Nanobody design against a bacterial dihydrofolate reductase

A glutamate set among hydrophobic side chains marks this site on bacterial dihydrofolate reductase, the enzyme that makes tetrahydrofolate. The binder is a nanobody whose CDR3 loop reaches in to that glutamate. All structures and binding effects described here are computed, and none is a laboratory measurement.

Target sequence: MIRSMIAAMGKNRVIGQNNQMMWHLPLEYKYFKETTMGHCLIMGRKNYEAQGRLLPGRTNIIVTRKKDFEVDGAIIVHSIEEGLEVARGHQETEVFIIGGGEIYRQSLDLVDRIYLTEVDFEQEGDVYFPNFDESLFEKKELMHQGVSEKNKLAWTAYLYKRI

Starting nanobody: QVQLVESGGGSVQAGGSLRLSCAASGSSISTYTMGWYRQAPGKQRELVAAIDSEGITNYADFVKGRFTISRDNAKNTVYLQMNSLKPEDTAVYYCKAILPGGSSGYVAYSYWGQGTQVTVSS

The predicted pose of the binder on its target:
């Protein structure tokens, strides 16, 4: 089973501020949906609560320390490692860890792949994608989207594969 | 920023119908996932229905086909048609706008309305 992270960040690694995204990129969201469709997703409880619903067509696995947390149609786990084991039990070929910031930080040493979108955006926030040693990975560009009517910021999606 | 104002709440007899509206201002909701939530006294706020920017809907199990969520992006408004109401549906109903997180994980922006009371009498 391939263990993957997927994230988008600004040029300064910013992800958001005050539990909010700092950009609107509908085509980057479409890329995210198509990349993850049919797969298991591992997410933090606060990320789930911010979304307010389960993501359609994907197995939703929610990581929380709360013992009595339940969501109809979701799988509740208490560690990222437990979430990875649940995905294996579903015969998963590639599981995606989708955040937030604390979940990304805990997952860096566990993953085989990092799908990382760099957005042409550079403002300060309070959540940042963790630094990692890029020399441990082979980097490939998957997709680039320039500024357009629907996407006000250019972005490039990269795939980092652990060597 | 998005501001949300709910309307259409009130009192109704069991078996009756209400239509809730959520008017958005400040920005277009066309790219947002919109949802209706409810909270009864002493209970946690719970999802009732959601609709994404492509029109895909999902409903809580307790809805059982009685409620329908819809959106009108031209009017910047979301609706909840509530039929066959039960006393258990008595709650404050909230509208929520959620900007999808994309590859940032689900670090989404969300905005709440102030709520509208629905009371269903036996």

Numbering runs sequentially along each chain, with no antibody scheme. At the start, binder Ser103 hydrogen bonds to the glutamate, target Glu28, while CDR1, CDR2 and the framework gather around target Arg53. Each round mutates the best design so far, called the reference, and is judged against it. All mutations are in the binder.

Round 1 is Gly105Lys, at a CDR3 glycine that only grazes target Asn47 and Ile98. Under this mutation, the interface is predicted to become weaker, and the starting design remains the reference. The lysine packs against both residues and its backbone hydrogen bonds to target Gln51, but binder Tyr106 shifts from target Asn47 to Asn19. A long, charged side chain may be costly to fit in this partly hydrophobic spot.

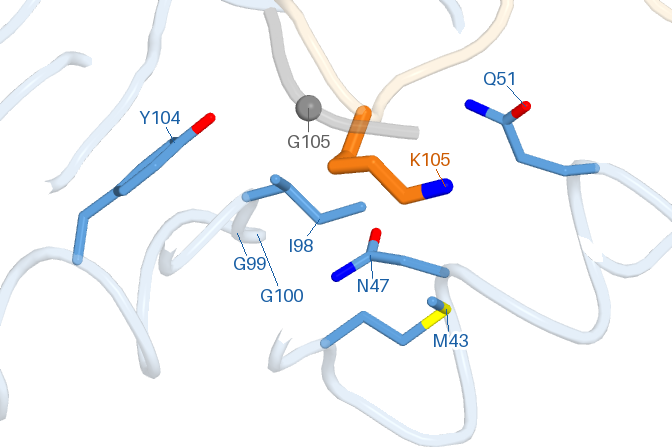
Gly105Lys near target Asn47, Gln51 and Ile98, with the old side chain gray, the new one orange and the target's residues blue. Dashes in these pictures mark polar contacts in a single prediction; the text goes by what most predictions agree on, which may be fewer bonds.

Round 2 is Thr33Val/Ser53Pro. In CDR1, Thr33 rests against target Arg53, while Ser53 in CDR2 has no consistent contact. Carrying both mutations, the binder forms a stronger predicted interaction and becomes the reference. Val33 keeps the arginine contact and Pro53 lies against target Tyr29. Binder Thr31 also reaches target Pro26, and binder Glu54 gains a salt bridge with target Lys30. Valine may suit the aliphatic stem of the arginine, and proline may steady CDR2, but neither is tested alone.

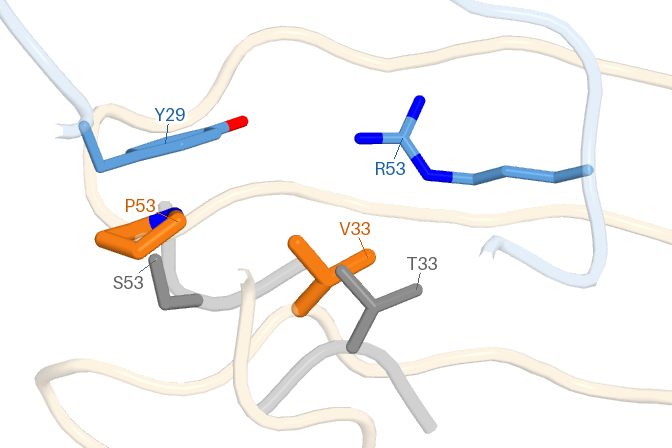
Thr33Val/Ser53Pro with target Tyr29 and Arg53.

Round 3 is Asp52Gly/Tyr109Trp. In the reference, CDR2's Asp52 hydrogen bonds to target Tyr29 and pairs with target Lys33, while CDR3's Tyr109 makes no lasting contact. With these mutations, predicted binding holds steady, and the reference stands. Gly52 gives up the aspartate's contacts, Trp109 packs against target His24, and the binder's framework gains contacts with target Tyr48, Glu49 and Gly52. Gains and losses may cancel, so this does not show that the aspartate is dispensable.

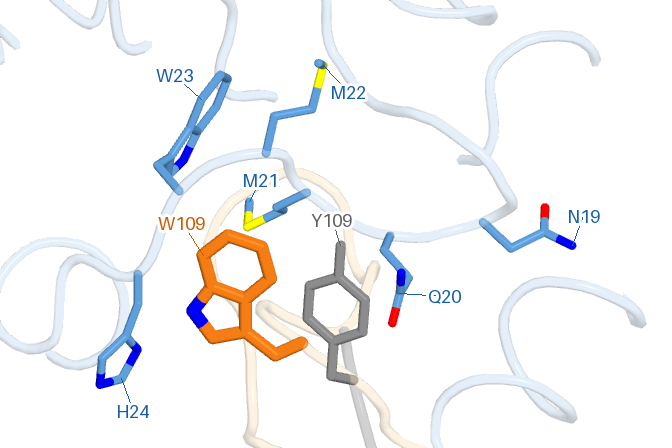
Tyr109Trp beside the target stretch from Asn19 to His24.

Round 4 is Tyr106Arg, replacing a CDR3 ring that lies against target Ile15 and Gly16. The computed effect on binding is a probable wash, so the mutation is not kept. The arginine hydrogen bonds to target Asn19, while hydrogen bonds from binder Asn58 to target Arg53 and from binder Gly105 to target Gln51 disappear. Here it seems to be an even exchange of packing for polar contact.

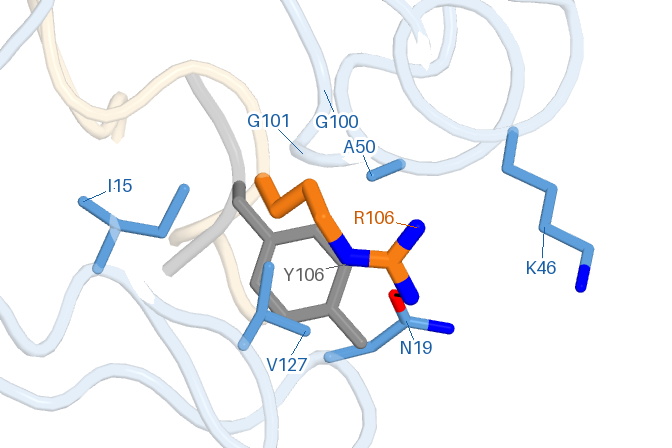
Tyr106Arg near target Ile15, Asn19 and Ala50.

Round 5 is Tyr109Ile, again at the CDR3 tyrosine with no regular partner. With it, predicted binding comes out about equal to the reference, which stays. The isoleucine packs against target Gln20, and binder Asn58 gains a hydrogen bond to the backbone of target Leu54. Position 109 probably lies on the rim, where an added contact counts for little.

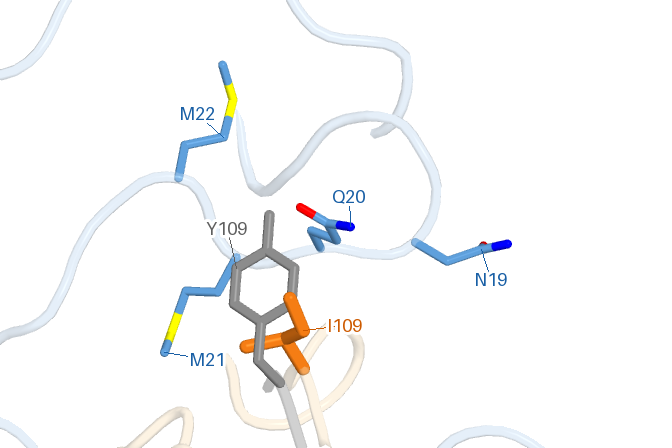
Tyr109Ile next to target Asn19, Gln20, Met21 and Met22.

Round 6 is Ser103Thr. This CDR3 serine sits against target Ala7 and Ala8, hydrogen bonds to target Glu28 through both side chain and backbone, and has a backbone bond to target Tyr104. Following the mutation, the binder is expected to bind more weakly, and serine stays. Threonine keeps the Glu28 bonds and adds packing on target Ile6 and Phe32, but the Tyr104 bond goes, and CDR2 loses packing on target Tyr29, Lys30 and Lys33. The extra methyl may reseat the loop at a cost elsewhere.

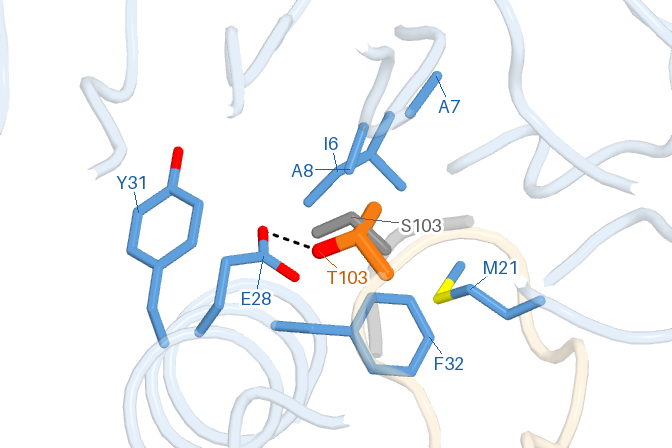
Ser103Thr among target Ile6, Ala7, Ala8, Glu28 and Phe32.

Round 7 is Gly102Ile, at a CDR3 glycine that brushes target Glu28, Tyr29 and Phe32. Under this mutation, the modelled interface becomes weaker, and the reference is unchanged. The isoleucine packs against Phe32, but binder Pro53 leaves target Tyr29 and binder Glu54 loses its salt bridge to target Lys30. The loop may need glycine's small size or backbone freedom to lie along this target helix.

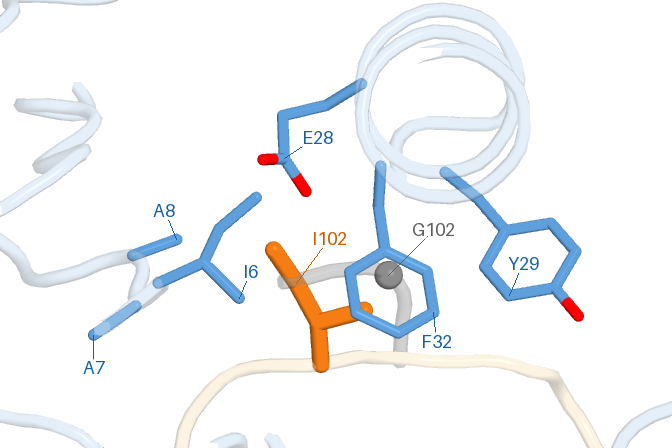
Gly102Ile near target Glu28, Tyr29 and Phe32.

Round 8 is Val33Gln/Ile98Gln. Val33 lies against target Arg53, and the binder's Ile98, in CDR3, just reaches target Gln51. Carrying the two glutamines, the binder forms a far weaker predicted interaction than the reference, and both are dropped. The complex cannot be placed with confidence, so there are no new contacts to interpret. A longer, polar residue may fit poorly against Arg53, but either mutation could be responsible.

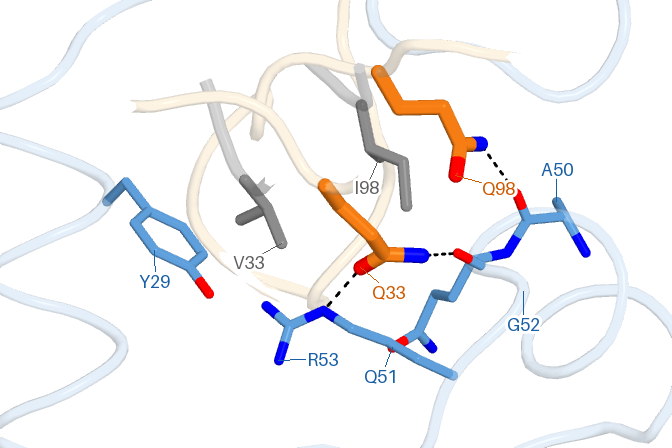
Val33Gln/Ile98Gln with target Tyr29, Gln51, Gly52 and Arg53.

Round 9 is Ser103Ala, which removes the hydroxyl that bonds to target Glu28. With it, predicted binding weakens, and the reference stands. Alanine keeps the backbone bonds to target Glu28 and Tyr104 and packs on target Ile6, Ala7, Ala8 and Phe32, but the side-chain bond is gone and CDR2 loses some contacts. An enclosed carboxylate probably benefits from a hydroxyl partner, although the threonine result shows that a hydroxyl alone is not enough.

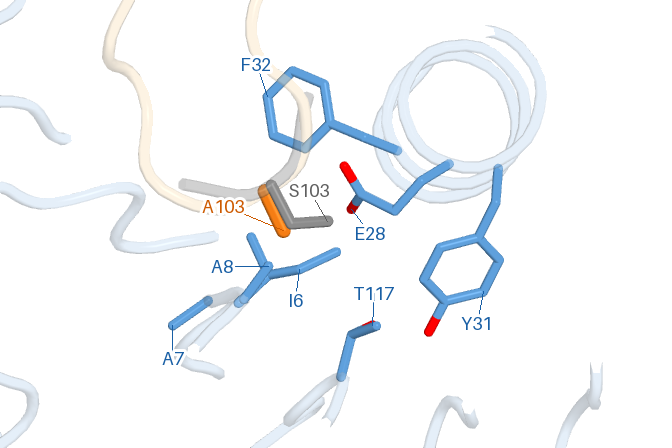
Ser103Ala among target Ala7, Ala8, Glu28 and Phe32.

Round 10 is Ile98Phe, at the binder isoleucine in light contact with target Gln51. In the prediction it is a probable wash, and it is not carried forward. The ring packs against target Arg53 and binder Val107 gains contact with Gln51, while binder Asn58 loses its hydrogen bond to Arg53. There appears to be room for bulk here, but little reward for it.

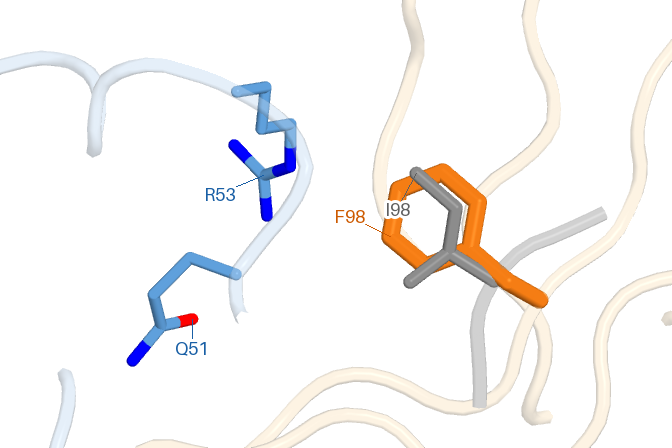
Ile98Phe beside target Gln51 and Arg53.

Round 11 is Ser103Asn/Tyr109Leu, changing the serine bonded to target Glu28 and the tyrosine with no stable contact. With this pair, binding comes out weaker than for the reference in the model, and neither is kept. Asn103 abandons Glu28, instead packing on target Phe32 and bonding to the backbone of target Ile98. Leu109 only skims target Gln20. Since position 109 accepts isoleucine, the asparagine is the likelier cause, though it is not isolated.

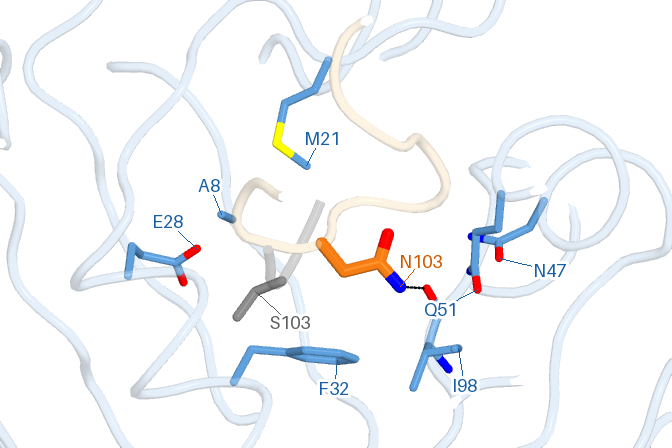
Ser103Asn near target Glu28, Phe32 and Ile98.

Round 12 is Leu99Thr/Gly102Ile, both in CDR3. Leu99 packs against target His24, and Gly102 lightly touches target Glu28, Tyr29 and Phe32. Following these mutations, the binder is predicted to bind much more weakly, and the reference stays. No reliable arrangement of the complex emerges. Gly102Ile alone does less damage, which suggests that a short, branched residue at 99 adds to the harm, at least in this combination.

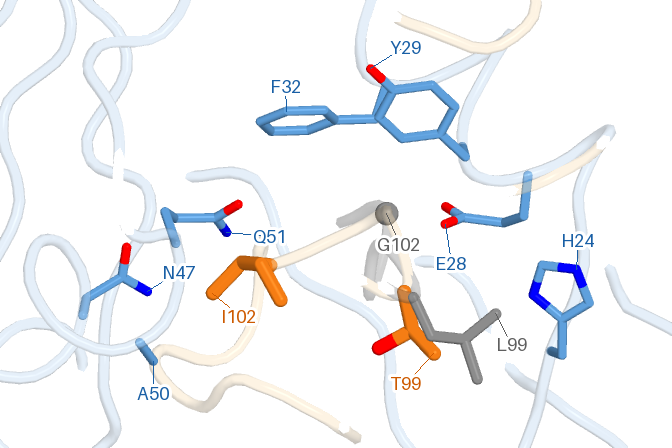
Leu99Thr/Gly102Ile, with the variant laid onto the earlier design's pose, near target His24, Glu28, Tyr29 and Phe32.

Round 13 is Val107Ile, at a CDR3 valine that grazes target Met21. Under this mutation, the predicted interface becomes neither stronger nor weaker, so valine is retained. The isoleucine comes close to target Asn19, Gln20, Met21 and Ala50 without packing firmly on any of them. The added carbon apparently finds no cavity to fill.

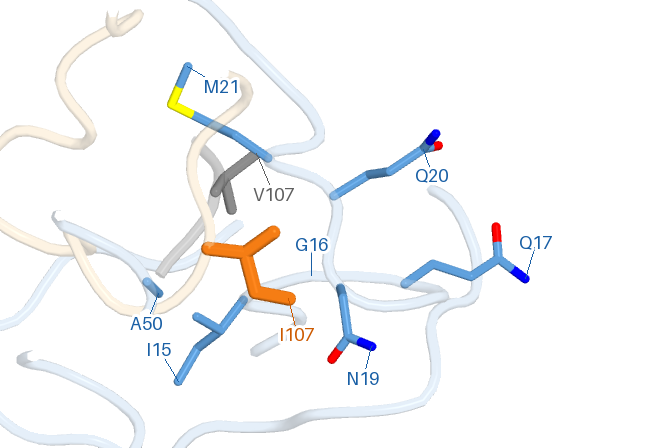
Val107Ile near target Asn19, Gln20, Met21 and Ala50.

Round 14 is Thr31Arg. This CDR1 threonine hydrogen bonds to target His24 and rests against target Pro26. Carrying the arginine, the binder forms a weaker computed interaction than the reference, and the mutation is dropped. Arg31 has only a glancing contact with His24, and CDR2 loses its hold on target Tyr29 and Lys30. A short polar side chain probably suits this close approach better than a long, charged one.

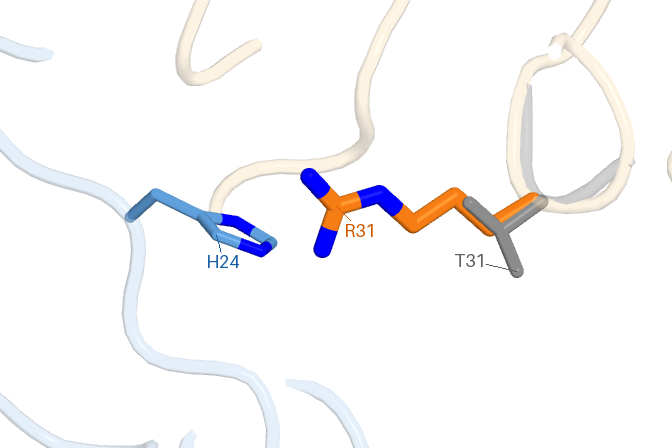
Thr31Arg beside target His24, with the old binder laid onto the new pose.

Round 15 is Ile56Leu, at a CDR2 isoleucine that packs against target Lys33 and Pro56. With it, predicted binding improves, and this design becomes the reference. The leucine keeps only the Pro56 contact, and binder Asn58 loses its hydrogen bond to target Arg53, so the contacts do not explain the gain. Moving the branch away from the backbone may simply give an easier fit.

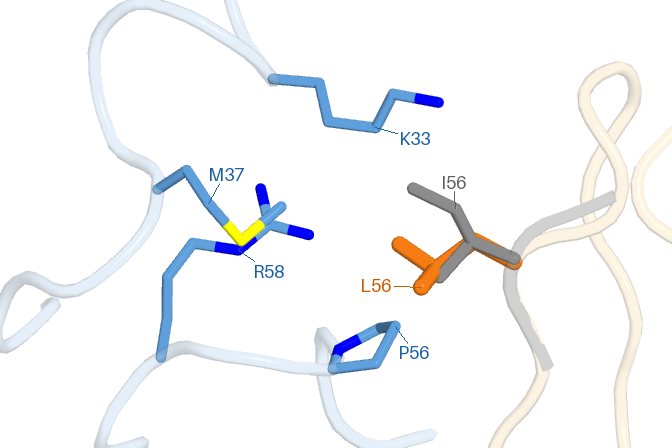
Ile56Leu with target Lys33, Met37, Pro56 and Arg58.

Round 16 is Asp52Ser/Ser103Leu. Asp52 bonds to target Tyr29 and Lys33, and Ser103 to target Glu28. The prediction for the pair is a probable impairment of binding, and the reference stands. Ser52 merely brushes target Arg53, while Leu103 packs against target Ile6, Ala7, Ala8, Glu28 and Phe32 with no hydrogen bonds. The binder shifts on the target, and its Thr31 loses target His24 and Pro26. Both mutations remove a partner for a charged target residue, and either may contribute.

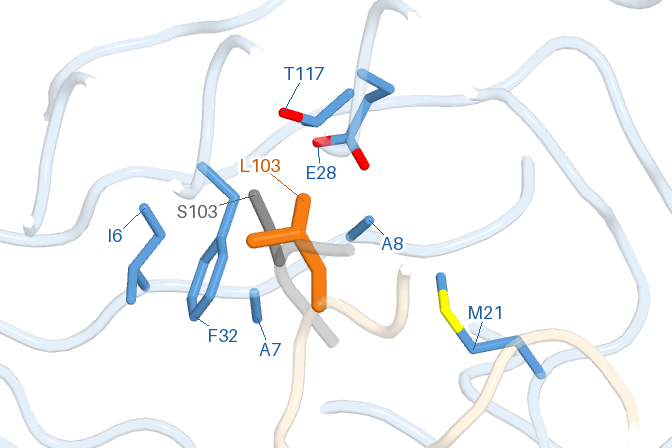
Ser103Leu among target Ile6, Ala7, Ala8, Glu28 and Phe32.

Round 17 is Ile98Asp/Tyr106Arg. Binder Ile98 has only its light contact with target Gln51. In the current reference, Tyr106 packs on target Ile15, Met21 and Gly100 and bonds to the backbone of target Gly101. With both mutations, predicted binding comes out far stronger, giving a new reference. Arg106 hydrogen bonds to target Asn47 and the backbone of target Ile15, and lies against target Met21, Asn47 and Ala50. Asp98 only grazes target Gly52. New backbone-to-backbone bonds join binder Gly101 to target Leu25 and binder Val107 to target Ala50.

Tyr106Arg alone makes no predicted difference in round 4, so the arginine cannot simply take the credit. The aspartate may help shape CDR3 or offset its added positive charge, but it is not tested alone, and the reference has also gained Leu56 since that round.

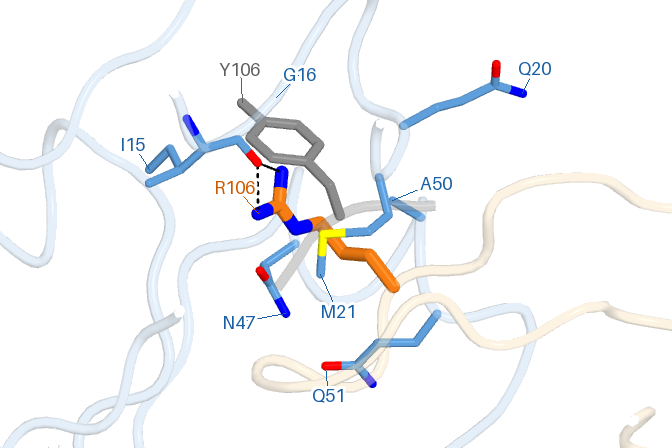
Tyr106Arg near target Ile15, Met21, Asn47 and Ala50, with the old binder laid onto the new pose.

Round 18 is Leu99Lys, at the CDR3 leucine that rests against target His24. Following this mutation, the binder is expected to bind more strongly, and it becomes the reference. The lysine still packs against His24, binder Pro100 now does too, and binder Ala108 gains contact with target Met21. No salt bridge appears. The lysine's long stem probably replaces leucine's packing while its charged tip stays in water and the loop settles closer.

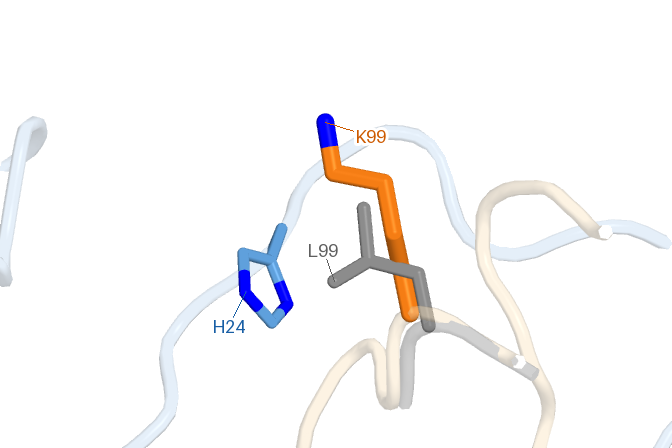
Leu99Lys beside target His24.

The best design overall comes from round 18 and carries Thr33Val/Ser53Pro/Ile56Leu/Ile98Asp/Leu99Lys/Tyr106Arg. It is predicted to bind far more strongly than the starting nanobody, and its interface is modelled with confidence.

Final nanobody: QVQLVESGGGSVQAGGSLRLSCAASGSSISTYVMGWYRQAPGKQRELVAAIDPEGLTNYADFVKGRFTISRDNAKNTVYLQMNSLKPEDTAVYYCKADKPGGSSGRVAYSYWGQGTQVTVSS

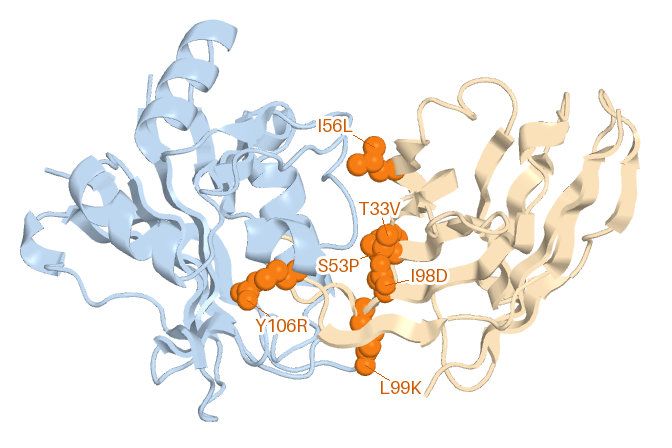
The whole final complex, with the target pale blue, the binder pale orange and the side chains that differ from the start as orange spheres.

For this target, the predictions favor a CDR3 with small residues at its tip. Binder position 103 prefers serine, whose hydroxyl meets target Glu28 with little bulk beside target Ala7 and Phe32, and glycine fares better than the large residues tried at 102 and 105. On the flanks they favor lysine at 99 against target His24, and arginine at 106 toward target Ile15 and Asn47 when accompanied by aspartate at 98. Backbone hydrogen bonds to target Met21, Leu25 and Ala50 help hold the modelled loop in place.

Outside CDR3, they favor threonine at 31 for target His24 and Pro26, valine at 33 against target Arg53 together with proline at 53, and leucine at 56 against target Pro56. Binder Asp52 and Glu54 pair with target Lys33, and Glu54 also with target Lys30, though it sits near the like charge of target Glu34. The substitutions tried at binder 107 and 109 show no predicted benefit. The things to avoid are bulk at the loop tip, loss of the hydroxyl at 103, arginine at 31, and the combinations Val33Gln/Ile98Gln and Leu99Thr/Gly102Ile. Extra packing in the pocket repeatedly fails to improve predicted binding when CDR2 loses contact with the target helix that carries Tyr29, Lys30 and Lys33.